Student: The target is a DUF4178 domain-containing protein from Pseudomonas: MSSRHSPSPTRAVLDLQNARSLLGKRLSVLLHDQYYFNDEKNLGDIGSLEWRFGEGEVLSMYLLSDGERVGADLLPSDTPASFEIEPNVTCSWKRENLLAGLSATHLENTKICAVEGVLDSFNGQEPWLAGFRVTFETGDLLIYLNQGDDAVVLINALPPVSIGLETRFVTSI

The starting minibinder is: MRWRRAPLPFRIRAYGEEIENLEVYMRDDGSGLIDVEVIFEYEGRRRVVRLTVSVEDLRRRPQSIARQILEAIRREIER

Predicted structure:
């Protein structure tokens, strides 16, 4: 029996459809699950996102466990509980304001004008949904990206370029 | 060295099969490695898998730990 390496092709269609529910909405706050190891902030991985709007509406964005893709759904983010492994390992996640951490709070209370999937393809092979690109009414761009199994956010920047990698921005898969 | 319950740090919604009652326990073996025991229910049966991860992976890339756990579960289910 062959192993499944990634979610079905329809998973990416649904994830992009869910993410596109942001269109036309005014962002209230953008939270993320900031990871701390032994109380030291991990700057290389920003965790899952929770986009919040008006009357308790939310959208969560997160990495899929295949190491390459992202997902989105309309459920609240489940911030992991802190834990300790004796004698010296403490892992914790704190729900923090991402835009404040990125000096981008001017994006709060602005409308989202576009939402695109970031499709990566290597050497002409089958593309995968590596991220989401969100455009605000200010003209600013935010990209949530699975970069080597790290969750990263890029503000007004392009995804990394590498030999053989082709990146497209799409509104449908 | 005692087993400690560790919450799964990230969402596992990419997996299409029903995994129920997932519990993760970790134990530091003192060598820079962490023993991991994963207990779950699949098709009405209790299953256990074990793996070892590095403290450095847990420090830098907790998502990688979640992925390693999910792959161990997939291998157990596919046996």
């Amino acid at each position: 029996m062959s192993s499944r390496h990634s979610p079905s092709p329809t998973r990416a269609v649904l994830d992009l459809q869910n993410a596109r529910s942001l269109l036309g909405k005014r962002l209230s706050v953008l939270l993320h699950d900031q990871y701390y190891f032994n109380d030291e902030k991990n700057l290389g991985d920003i965790g899952s996102l929770e986009w919040r709007f008006g009357e308790g509406e939310v959208l969560s964005m997160y990495l899929l466990s295949d190491g390459e893709r992202v997902g989105a759904d309309l459920l609240p983010s489940d911030t992991p509980a802190s834990f300790e492994i004796e004698p010296n390992v403490t892992c914790s996640w704190k729900r923090e304001n991402l835009l404040a951490g990125l000096s981008a709070t001017h994006l709060e209370n602005t409308k989202i004008c576009a939402v695109e999937g970031v499709l990566d393809s290597f050497n002409g092979q089958e593309p995968w949904l590596a991220g989401f690109r969100v455009t605000f009414e200010t003209g600013d761009l935010l990209i949530y990206l699975n970069q080597g199994d790290d969750a990263v956010v890029l503000i007004n920047a392009l995804p990394p370029v590498s030999i053989g990698l082709e990146t497209r921005f799409v509104t449908s898969i | 060295m005692r087993w400690r319950r560790a919450p799964l740090p990230f969402r596992i919604r990419a997996y299409g099969e029903e995994i129920e009652n997932l519990e993760v326990y970790m134990r530091d073996d003192g060598s820079g490695l962490i023993d991991v025991e994963v207990i779950f229910e699949y098709e009405g049966r209790r299953r256990v898998v074990r793996l070892t991860v590095s403290v450095e992976d847990l420090r830098r890339r907790p998502q990688s730990i979640a992925r390693q756990i999910l792959e161990a579960i997939r291998r157990e289910i596919e046996r």

Tutor: Every structure and change in binding here is a prediction, not a measurement.

Student: Is mutating the binder's Pro7 to Asp something I'd regret, binding-wise?

Tutor: Probably; predicted binding gets worse. Pro7 sits in a loop against the target's Ala81 and Phe83. The variant cannot be placed reliably on the target, so the cause is unclear.

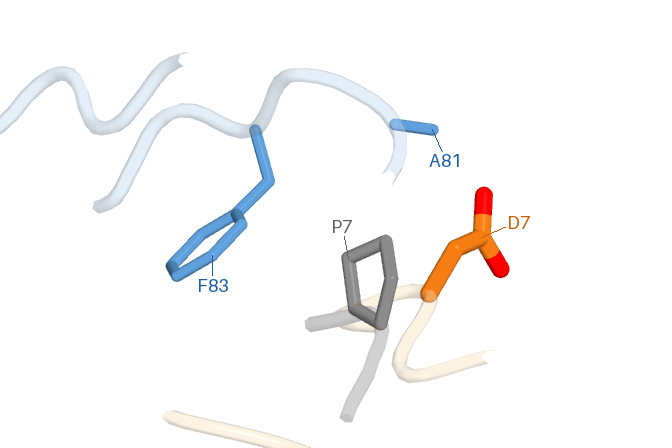
Pro7 to Asp, overlaid on the parent's pose, with the old side chain gray, the new orange, and target Ala81 and Phe83 blue. Dashes in these pictures mark polar contacts in a single prediction; the description keeps to bonds found in a majority of the models.

Student: How does Gln63 to Lys change binding?

Tutor: It leaves predicted binding about as is. Either side chain reaches from the binder's second helix to the target's Leu63, and the added charge forms no salt bridge.

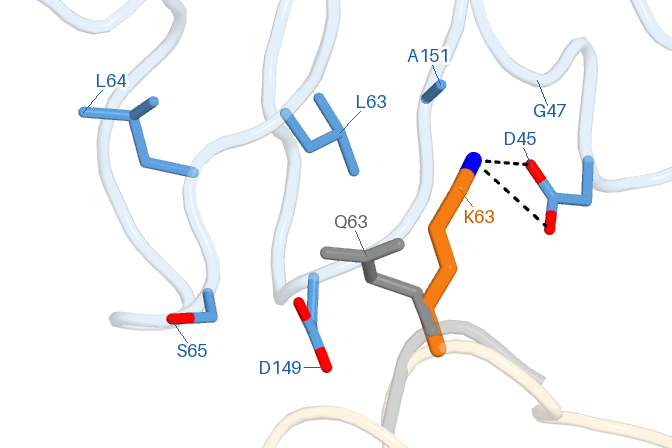
Gln63 to Lys, with target Asp45, Leu63 and Asp149.

Student: Is Arg59 to Asn an improvement or a regression?

Tutor: A large predicted regression. Arg59, in the first helix, lies against the target's Phe37 while its backbone hydrogen-bonds to Asn42. Asparagine is shorter and uncharged, but no dependable pose shows what that costs.

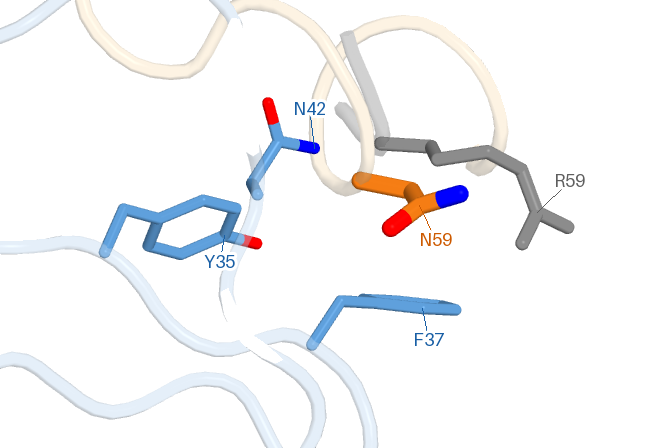
Arg59 to Asn, with target Tyr35, Phe37 and Asn42.

Student: Should Arg59 to Ile bind worse than the parent sequence?

Tutor: Yes, far worse in the prediction, again with no trustworthy pose. A hydrophobic side chain is apparently not enough to replace arginine beside the target's Phe37.

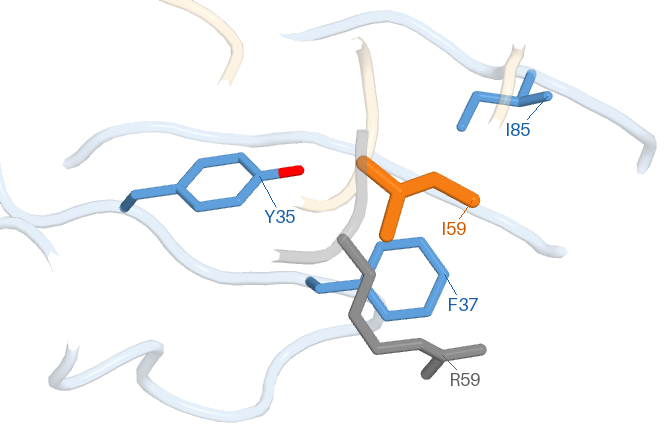
Arg59 to Ile, with target Tyr35, Phe37 and Ile85.

Student: Would I regret ordering Arg11 to Trp with Pro62 to Ala?

Tutor: Not really; expected binding is about unchanged. Loop residue 11 trades the target's Tyr62 for Pro80 and Trp93. Ala62, starting the second helix, keeps proline's contacts with target Tyr35 and Trp93 and adds a backbone hydrogen bond to Asp45. The mutations may be neutral or may cancel out.

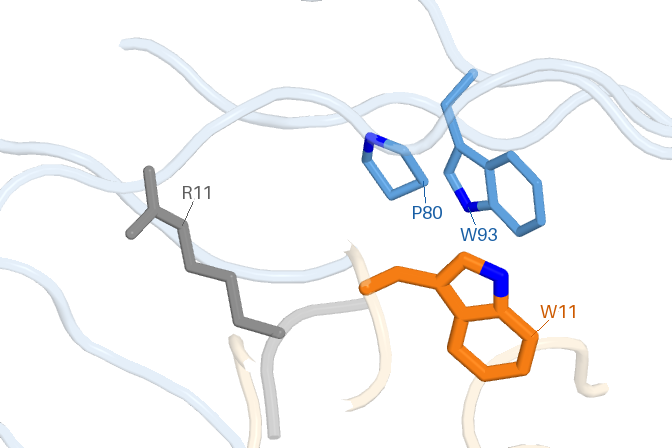
Arg11 to Trp, with target Pro80 and Trp93.

Student: What does Pro7 to Asp together with Asp28 to Ala do to binding?

Tutor: It boosts predicted binding greatly, and this becomes the parent sequence. The pose shifts: Asp7 touches the target's Pro80 and hydrogen-bonds to the Ala81 backbone, while binder Gln63 and Ser64 reach target Asp45 and Asp149, respectively. Residue 28, on the first strand, stays against target Glu86, so alanine plausibly relieves repulsion between two acids. Asp7 alone fares worse, but Ala28 is never tested alone, so the credit goes to the pair.

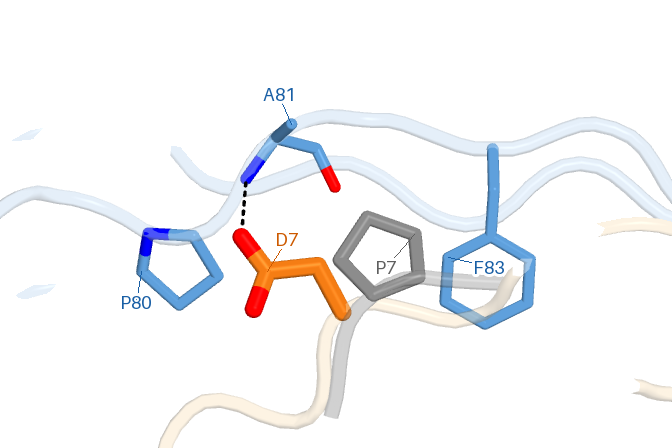
Pro7 to Asp, with target Pro80, Ala81 and Phe83.

Student: Is Pro9 to Leu a step forward or back?

Tutor: Neither; it is predicted to perform on par. This loop residue keeps the target's Trp93 and swaps Pro80 for Phe83, one nonpolar contact for another. Pro9 stays.

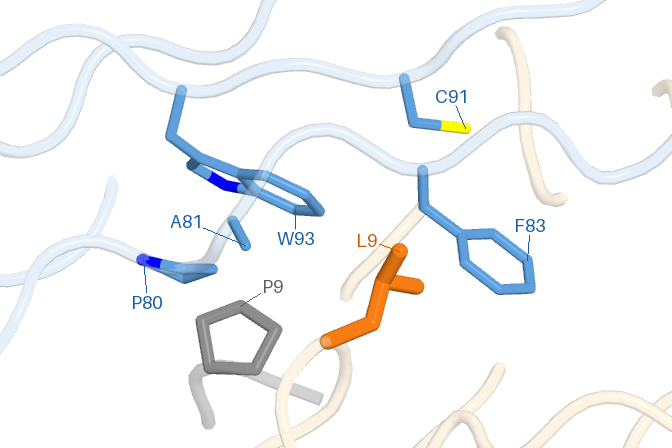
Pro9 to Leu, with target Pro80, Phe83 and Trp93.

Student: Should I expect weaker binding from Gln63 to Arg?

Tutor: No, computed binding is about the same. A hydrogen bond to the target's Asp45 becomes a salt bridge, while binder Tyr15 loses touch with target Arg11. As with lysine, positive charge here brings no evident benefit, so Gln63 stays.

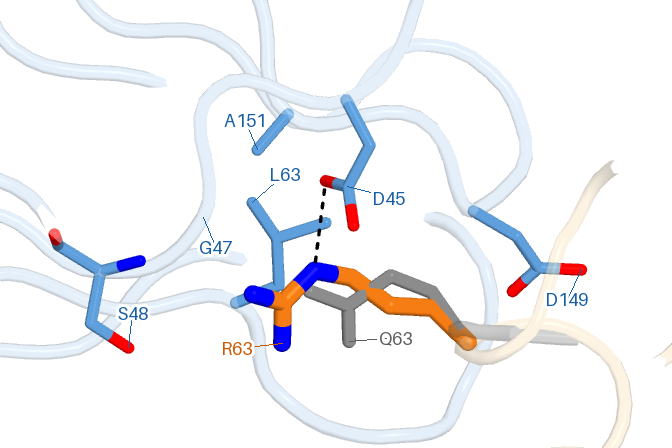
Gln63 to Arg, with target Asp45, Gly47, Leu63 and Asp149.

Student: Is Leu58 to Met an order I'd regret?

Tutor: Not really; predicted binding holds level. In the first helix, methionine keeps leucine's contacts with the target's Tyr35, Phe37 and Cys91 and adds Phe83 and Ile85. However, binder Met26 loses target Ile85, so the packing may just be redistributed. Leu58 stays.

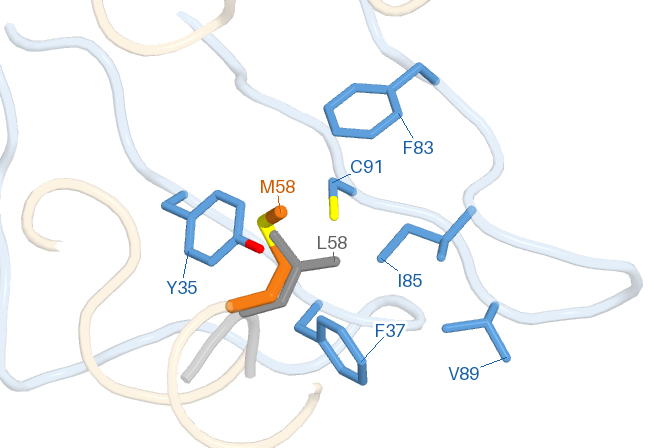
Leu58 to Met, with target Tyr35, Phe37, Phe83, Ile85 and Cys91.

Student: Briefly, how does Gly16 to Glu change binding?

Tutor: It strengthens modelled binding and joins the parent sequence. Neither residue makes a lasting target contact from this loop. Elsewhere, binder Arg11 gains target Tyr62 as binder Arg13 loses it, Pro62 gains target Trp93, and Gln63 loses target Asp45. These exchanges don't clearly explain the gain.

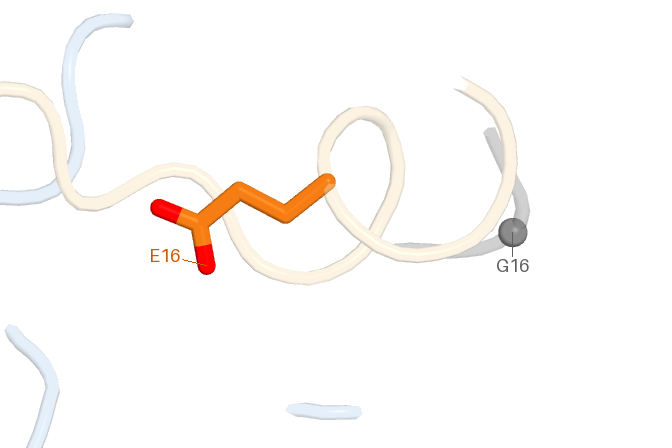
Gly16 to Glu, with no target residue close enough to show.

Student: Is Arg59 to Phe an improvement or a regression?

Tutor: A predicted regression. Phenylalanine still meets the target's Phe37, and its backbone bonds to Asn42, though binder Pro62 loses target Trp93. With asparagine and isoleucine also faring badly, arginine's combination of length and charge may be what suits this site.

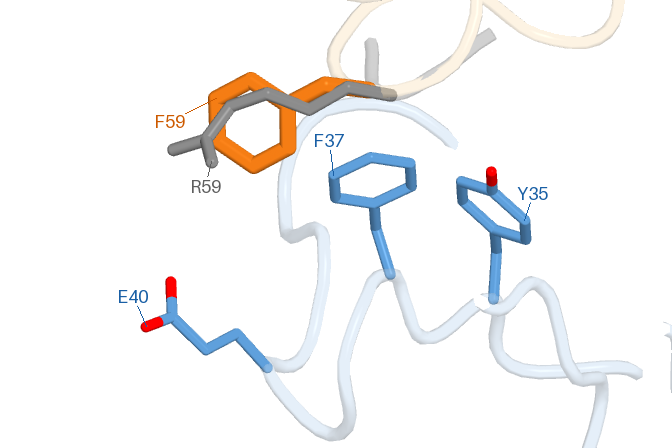
Arg59 to Phe, with target Tyr35, Phe37 and Glu40.

Student: Should Arg67 to Tyr bind worse than the parent sequence?

Tutor: Yes, it is expected to. From the second helix, Arg67 forms a salt bridge with the target's Asp149. Tyrosine keeps target Ser65 and Asp66 but loses Asp149, as do binder Gln63 and Ser64, which may explain the drop.

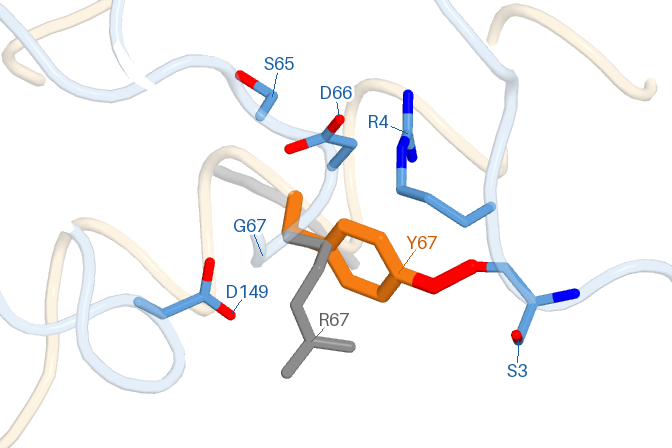
Arg67 to Tyr, with target Ser65, Asp66 and Asp149.

Student: Would I regret Arg67 to Asn?

Tutor: No, it improves predicted binding and is carried forward. Asparagine replaces the salt bridge with a hydrogen bond to the target's Asp149 and still touches Ser65. Binder Arg11 also gains hydrogen bonds to target Ser60 and the backbones of Leu75 and Pro76. Asp149 seems to want a well-fitting polar partner, not necessarily a charged one.

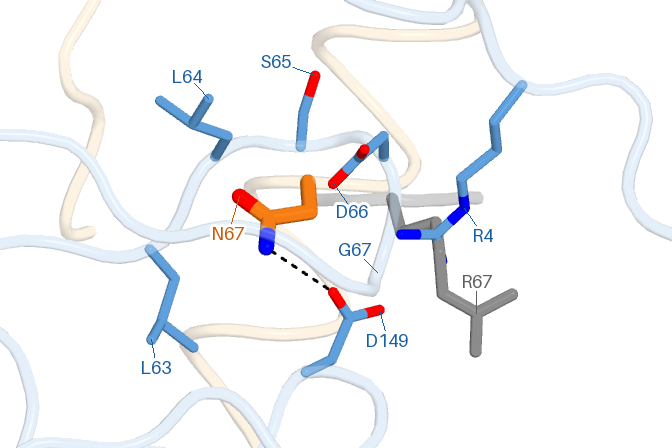
Arg67 to Asn, with target Ser65, Asp66 and Asp149.

Student: How does Arg4 to Phe with Leu58 to Ile affect binding?

Tutor: It erodes predicted binding. In the binder's loop, Phe4 adds the target's Phe83 and Glu84 to its Ile85 contact. Ile58 trades target Cys91 for Ile85, and binder Met26 loses both Phe83 and Ile85. The newcomers may crowd Met26 out, but neither can be blamed separately.

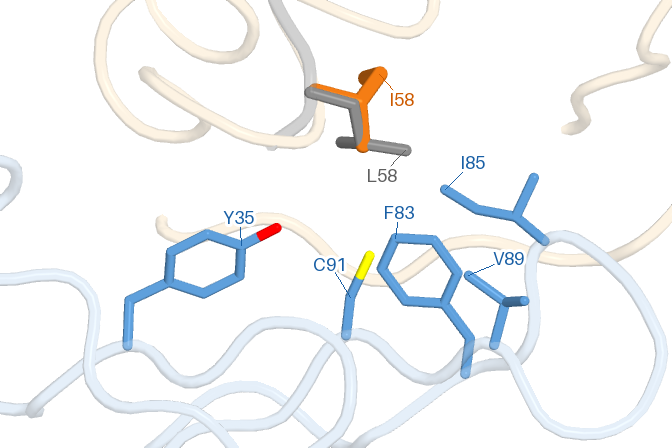
Leu58 to Ile, with target Tyr35, Phe83, Ile85 and Cys91.

Student: Is Glu71 to Lys a gain or a loss?

Tutor: A loss in computed binding. Glu71, on the second helix, rests against the target's Arg4 and hydrogen-bonds to His5 and Ser65. Lysine holds none of these contacts, probably because it cannot accept hydrogen bonds and brings positive charge near an arginine.

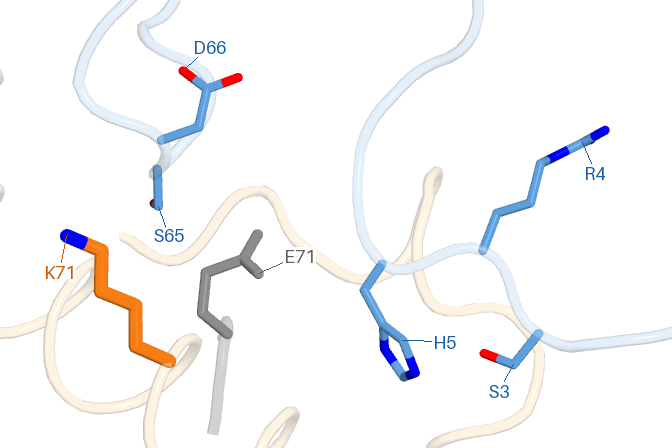
Glu71 to Lys, with target Arg4, His5 and Ser65.

Student: Should Asp7 to Leu bind less well than the parent sequence?

Tutor: Yes, far less well, by prediction. Leucine still touches the target's Ala81, but its side chain cannot hydrogen-bond to that backbone, and it loses Pro80. Binder Arg11 also loses its bonds to target Leu75 and Pro76, suggesting that Asp7 helps anchor the binder's loop.

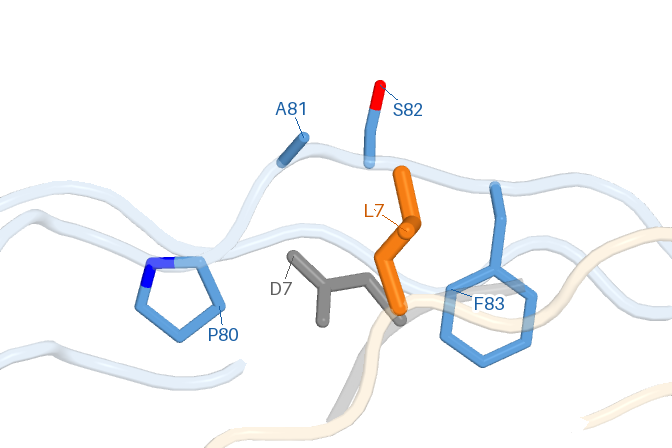
Asp7 to Leu, with target Pro80, Ala81 and Phe83.

Student: Would I regret ordering Pro9 to Tyr with Arg60 to Val?

Tutor: Probably; modelled binding gets worse. Tyr9 loses the target's Trp93 and only grazes Pro80, while first-helix residue 60 scarcely reaches the target either way. Binder Asp7 loses its hold on target Pro80 and Ala81. The bulky ring may displace the loop, though the two mutations aren't separated.

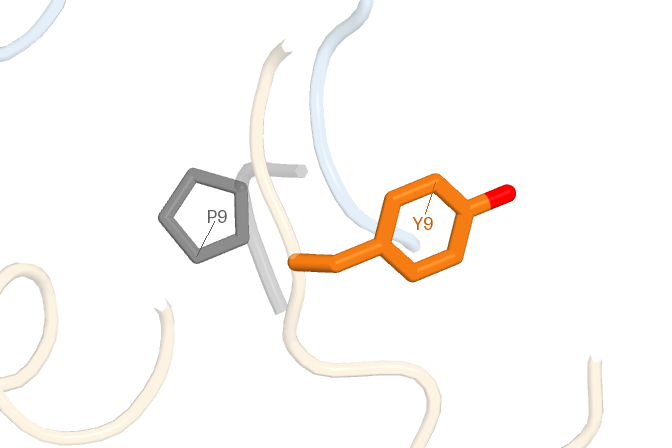
Pro9 to Tyr, with no target residue close enough to show.

Student: What does Ala6 to Ile do to binding?

Tutor: It sharply weakens predicted binding. Either residue meets the target's Phe83, but the pose shifts: binder Arg4 loses target Ile85, and Asp7 loses target Pro80 and Ala81. The branched side chain probably needs more room than this loop position offers.

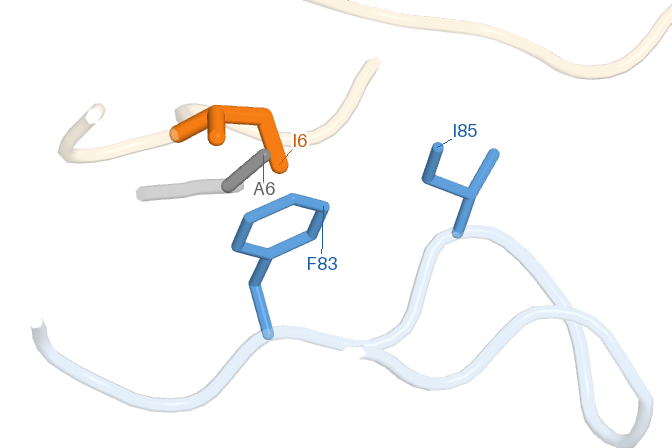
Ala6 to Ile, with target Phe83 and Ile85.

Student: Which variant is best overall?

Tutor: The one combining Pro7 to Asp, Gly16 to Glu, Asp28 to Ala and Arg67 to Asn, predicted to bind far better than the start: MRWRRADLPFRIRAYEEEIENLEVYMRADGSGLIDVEVIFEYEGRRRVVRLTVSVEDLRRRPQSIANQILEAIRREIER

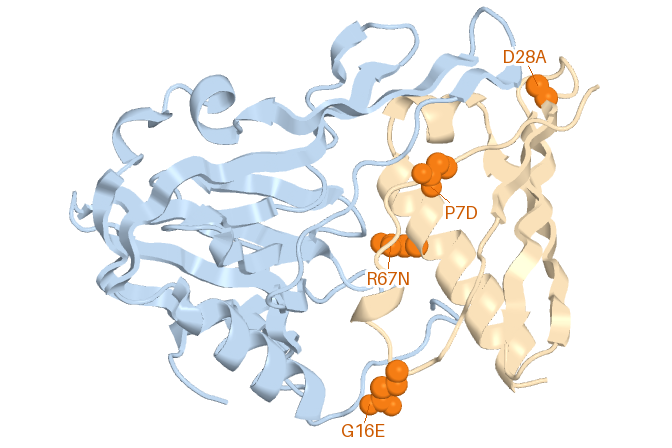
The final complex, with the target pale blue, the binder pale orange and the mutated side chains as orange spheres.

Student: So what does this target want from a binder?

Tutor: The predictions favor a loop fitted closely to the target's Pro80, Ala81 and Phe83, with small Ala6 and hydrogen-bonding Asp7, the latter accompanied by uncharged Ala28 beside target Glu86. Nonpolar residues at binder positions 9, 26, 58 and 62 cover the target's Tyr35, Phe83, Ile85, Cys91 and Trp93. Among polar side chains, the predictions prefer long, charged Arg59 against target Phe37, compact Asn67 bonding to target Asp149, and acidic Glu71 by target Arg4, His5 and Ser65. Binder Glu16 is favored too, for no clear reason.

They argue against isoleucine at 6, leucine at 7, replacing Arg59, tyrosine at 67 and charge reversal at 71. Methionine's extra packing at 58 and positive charge at 63 bring no expected gain.